Interviewer: The starting design is a 70-residue minibinder against a PPC domain-containing protein from Tissierellia.

Target: MRYREYYDNVLVRIEKGEDVVEKLFELVEKLQLKNGSISGIGASDNITVGLYSVEKQEYTKKNFTGEMEITSILGNISTMNDKPYLHMHITFADENLNVHGGHLNEAIISATCEIIINKIDEKVDRFKDSETGLNLYDI

Starting binder: NIYAENAIRIIKEKGYDEHNVFVHFKVVMRKNGLDGATSDQLYVLFLENIPEFVYDKGYVTEEELEEIYQ

Modelled complex:
Amino acid sequence: MRYREYYDNVLVRIEKGEDVVEKLFELVEKLQLKNGSISGIGASDNITVGLYSVEKQEYTKKNFTGEMEITSILGNISTMNDKPYLHMHITFADENLNVHGGHLNEAIISATCEIIINKIDEKVDRFKDSETGLNLYDI
Amino acid sequence: NIYAENAIRIIKEKGYDEHNVFVHFKVVMRKNGLDGATSDQLYVLFLENIPEFVYDKGYVTEEELEEIYQ
Repeated sequence: MRYREYYDNVLVRIEKGEDVVEKLFELVEKLQLKNGSISGIGASDNITVGLYSVEKQEYTKKNFTGEMEITSILGNISTMNDKPYLHMHITFADENLNVHGGHLNEAIISATCEIIINKIDEKVDRFKDSETGLNLYDI
Repeated sequence: NIYAENAIRIIKEKGYDEHNVFVHFKVVMRKNGLDGATSDQLYVLFLENIPEFVYDKGYVTEEELEEIYQ
């Protein structure tokens, strides 16, 4: 992974063989980011996504392999109990250009992934909401 | 392993997702000389070390760590 800070932004390049989620967690921790937005595009050969059921309060996960175009990574940076909290969704096209997506669990980069982080210079926390089972912004 | 199961149960009760805690564990392990390890290899180590990891990283209190080992 390579990165460069530009005022309120961080440019990030996730390298071949690296997991987007791991590398962004590492970077957010290293730079002590406590609030911000994430956007990116790239290429992957191994993506795991989830879909949350509010009724069942559980995730269904699905893994995709093969040549895939990451058409979006969108997410945010916050904290929960003084630890980094990354919340990201992904959309991607498979070899046939069919589009898939969900809550991002893992994406192994096959060529490159280019990400911009917009920093927000104010901490935001999350709390567990018992009704939904989700960790919500505490705002 | 009963201790790993207890640790996972307790962190879930506190609102943490096991996958996100495992991501944190992987980042720490790769910084400490395991940067070439696979996620599967690191998951085995995670299950073996989760009680101490969650305590050392502040996911659980000392009292909760004692509960993990009961």

How does it sit?

Designer: Every structure and binding effect here is computed, not measured. The binder's second helix lies against a target helix, with binder V23, H24 and V27 packing around target F25, and binder K26 and R30 pairing with target E22. Flanking binder loops reach target N81, K83 and N135.

Interviewer: Take K12→E with V23→M in the binder. K12's backbone hydrogen-bonds to target K128; V23 packs against target V21, E22 and F25. Would this design bind less well?

Designer: Yes, far less well by prediction, with no reliable pose. Methionine may crowd valine's niche, but the charge reversal could also be responsible.

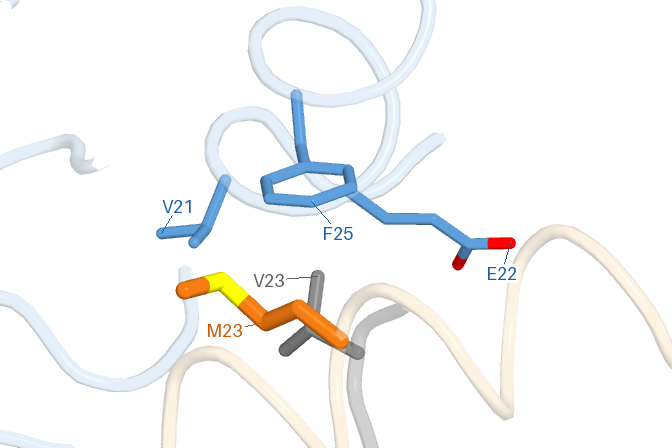
V23→M beside target V21, E22 and F25, with the old side chain gray, the new one orange and target residues blue. Dashes in these pictures mark polar contacts in a single prediction; the description keeps to bonds found in a majority of the models.

Interviewer: Loop residue G58 makes a backbone hydrogen bond to target K83. Would G58→E be worth keeping?

Designer: No, predicted binding declines sharply, and no convincing pose emerges. The loop may need a backbone shape that glycine adopts more easily.

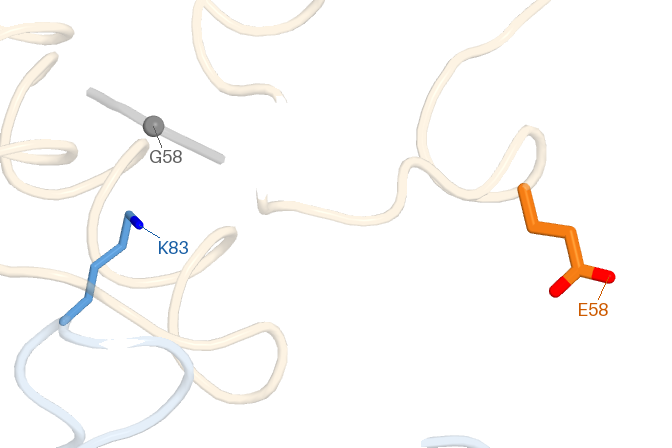
G58→E, overlaid on the earlier pose, with target K83.

Interviewer: H24 rests on target F25, and K57, in the third helix, grazes target K83. Does binding rise after H24→M with K57→E?

Designer: No, it is predicted to stay flat. M24 still meets F25, and a backbone bond to K83 comes from E57 instead of G58. Binder N20 gains packing on F25 while V27 loses it, so the changes may cancel. Neither substitution is kept.

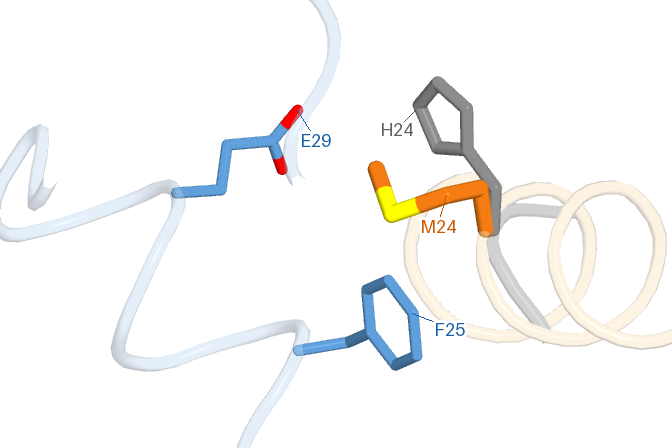
H24→M with target F25 and E29.

Interviewer: N6→R in the first helix, D56→A in the third and V60→I in a loop replace residues without steady target contact. Would this design bind less well than the incumbent?

Designer: No, it is predicted to bind better, and becomes the incumbent. The new residues make no steady contact either, so the interface doesn't explain it. Together they might stabilize the binder's fold.

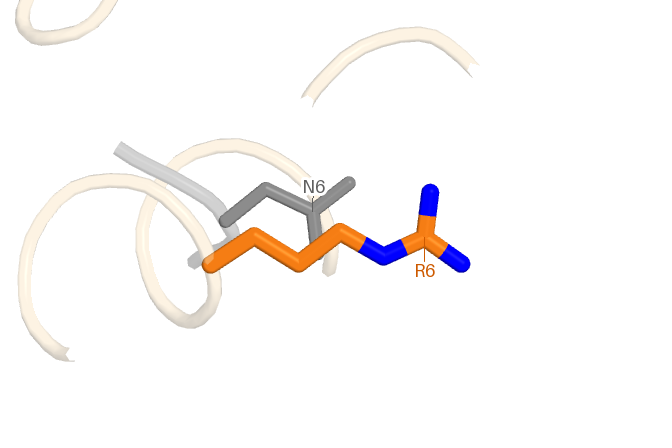
N6→R, with no target residue near enough to draw.

Interviewer: Loop residue Y16 packs and hydrogen-bonds with target N81, V27 touches target E22, F25 and E26, and K57 brushes target K83. Are Y16→V, V27→L and K57→L worth adopting?

Designer: No, modelled binding drops steeply, without a dependable pose. Valine lacks tyrosine's reach and hydroxyl, but any of the three could be at fault.

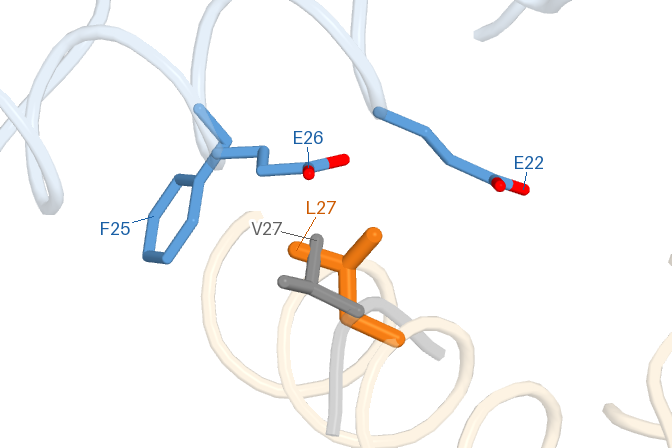
V27→L with target E22, F25 and E26.

Interviewer: N20, in the second helix, only skims target Y85. Does binding rise after N20→L?

Designer: Yes, it rises in the prediction, giving a new incumbent. Leucine packs against Y85, probably covering the aromatic ring better than a polar amide can. This comes despite lost hydrogen bonds to target N135 and from binder Y16 to target N81, where binder K14's backbone takes over.

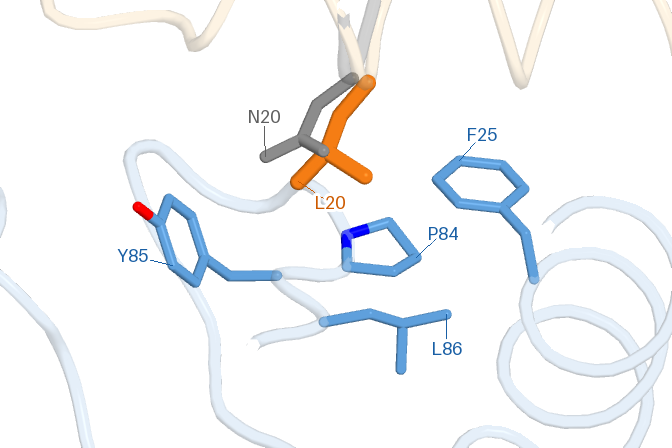
N20→L with target F25, P84, Y85 and L86.

Interviewer: Loop residue D17 hardly reaches target Y85 and N135, and Y55, in the third helix, has no steady partner. Would D17→E with Y55→L bind less well?

Designer: No, computed binding improves, and both join the incumbent. E17 hydrogen-bonds to target Y85 and H103, and the bonds from binder G15 and Y16 to target N135 and N81 return. Glutamate's extra carbon plausibly supplies the reach, though L55, still without steady contact, may contribute.

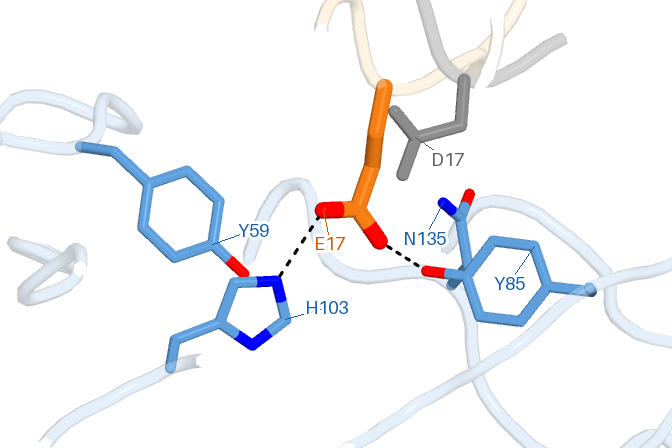
D17→E with target Y59, Y85, H103 and N135.

Interviewer: Y16 lies against target N81 and hydrogen-bonds to it. Would Y16→I be worth keeping?

Designer: No, predicted binding declines. Isoleucine scarcely meets N81, likely because it is shorter and has no polar group.

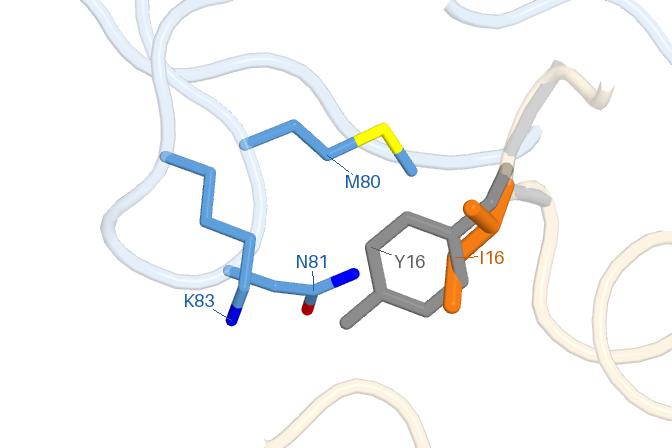
Y16→I with target M80, N81 and K83.

Interviewer: R30, in the second helix, packs against target E22 and forms a salt bridge with it. Does binding rise after R30→Q?

Designer: No, it is expected to fall. Glutamine hydrogen-bonds to E22, but a neutral amide seems a poor replacement for the charge pair, even with binder K31 gaining a salt bridge to target E29.

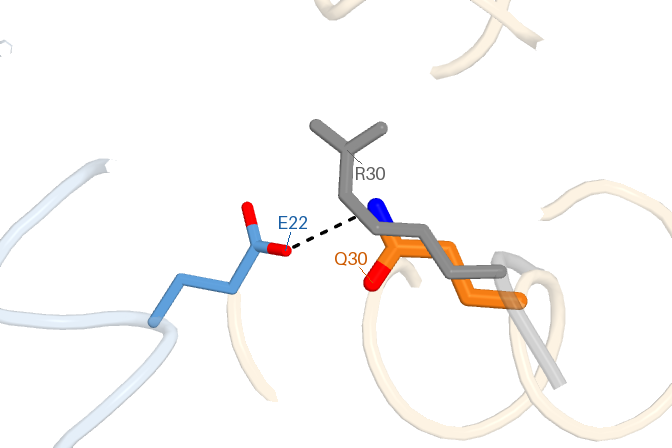
R30→Q with target E22.

Interviewer: E17 bonds to target Y85 and H103, while R30 pairs with target E22. Would E17→D with R30→F bind less well?

Designer: Yes, less well in the model, and in a different pose. D17 has no steady contact, and F30 settles against target F25 and Y85. Both polar anchors are gone, and I can't separate their effects.

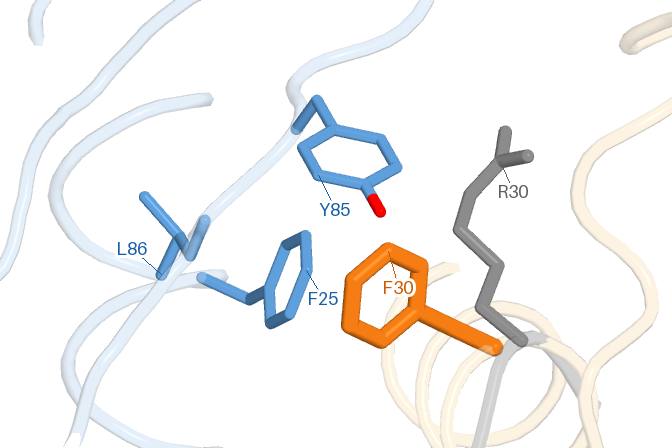
R30→F with target F25, Y85 and L86, the old binder overlaid on the new pose.

Interviewer: E13, in the first helix, bonds through its backbone to target K128. L20 packs on target Y85, and the binder's loop residue Y59 on target K83. Are E13→D, L20→V and Y59→R worth adopting?

Designer: No, predicted binding declines heavily, leaving no trustworthy pose. Valine may fall short of Y85, and arginine may repel K83, but neither is isolated here.

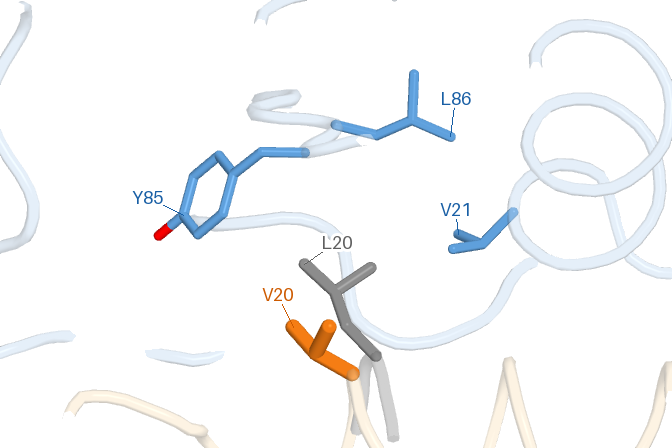
L20→V with target V21, Y85 and L86.

Interviewer: V23 nestles among target V21, E22 and F25. Does binding rise after V23→Y?

Designer: No, computed binding falls a long way. Tyrosine hydrogen-bonds to target D19 and the backbone of target N105, but leaves F25, and binder K26 loses its salt bridges to target D19 and E106. The ring is probably too bulky, disturbing more than its new bonds repay.

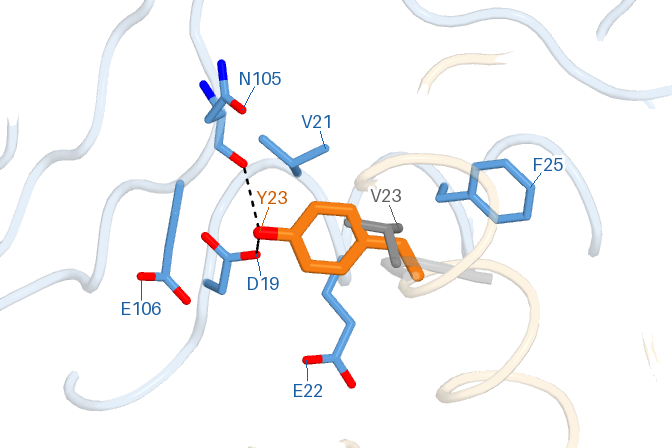
V23→Y with target D19, V21, E22, F25, N105 and E106.

Interviewer: Consider E17→L alone, at the residue bonded to target Y85 and H103. Would it bind less well than the incumbent?

Designer: Yes, much less well by prediction, and no credible pose is found. Leucine's side chain cannot accept hydrogen bonds, which suggests this site needs the polar tip as well as length.

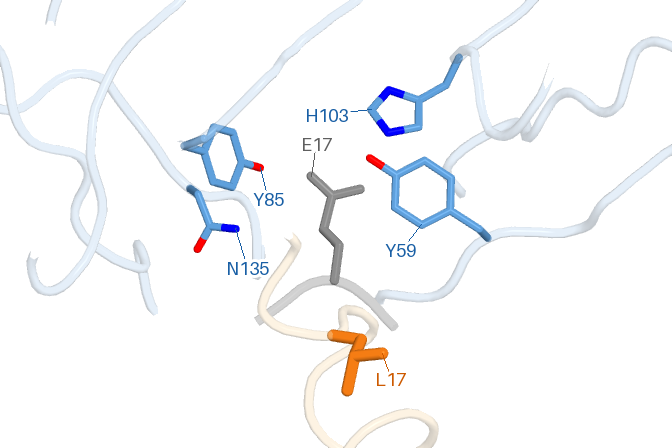
E17→L, overlaid on the earlier pose, with target Y59, Y85, H103 and N135.

Interviewer: Binder Y59 leans on target K83. Would Y59→D be worth keeping?

Designer: No, modelled binding declines, although aspartate forms a salt bridge with K83. A ring against the lysine's carbon chain may be worth more than a charge pair that competes with water.

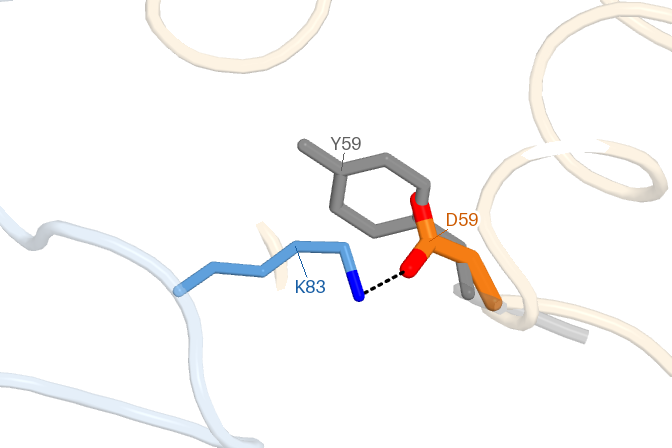
Binder Y59→D with target K83.

Interviewer: L20 covers target Y85. Does binding rise after L20→A?

Designer: No, it is predicted to fall. Alanine holds no steady contact, presumably being too short. Binder V27 regains target F25 and binder K31 pairs with target E29, without making up the loss.

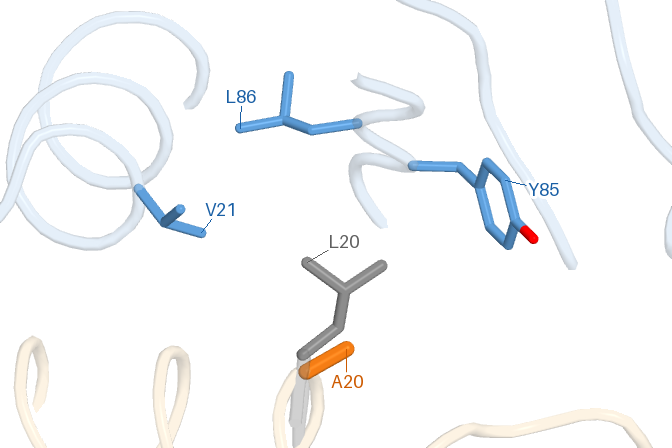
L20→A with target V21, Y85 and L86.

Interviewer: E13's backbone bonds to target K128, and E17 to target Y85 and H103. Would E13→I with E17→K bind less well?

Designer: Yes, far less well in the prediction. I13 retains the backbone bond, while K17 abandons both partners and packs on the target's Y59. That points toward position 17, though removing E13's charge could also matter.

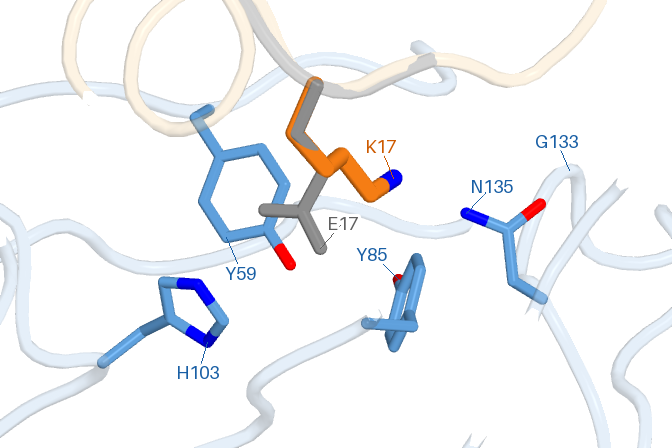
E17→K with target Y59, Y85, H103, G133 and N135.

Interviewer: Which design is best overall?

Designer: The one carrying N6→R, D17→E, N20→L, Y55→L, D56→A and V60→I. It is predicted to bind far better than the start, with a confidently modelled interface.

Final binder: NIYAERAIRIIKEKGYEEHLVFVHFKVVMRKNGLDGATSDQLYVLFLENIPEFVLAKGYITEEELEEIYQ

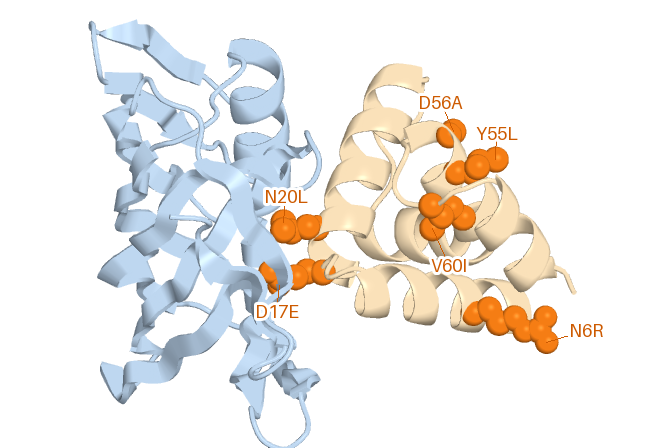
The final complex, target pale blue and binder pale orange, with side chains that differ from the start as orange spheres.

Interviewer: What does this target want from a binder?

Designer: The predictions favor a second helix with compact valine at 23 against target V21, E22 and F25, leucine at 20 on target Y85, and positive residues at 26 and 30 facing the acidic patch around target E22. In the binder's loops, they favor glutamate at 17 for target Y85 and H103, tyrosine at 16 for target N81, and glycine at 58 with tyrosine at 59 for target K83.

They disfavor bulk at 23, a short side chain at 20, removing the charge at 30, and aliphatic replacements at 16 or 17. They also warn against trading established packing for a new hydrogen bond or salt bridge, as at 23 and 59.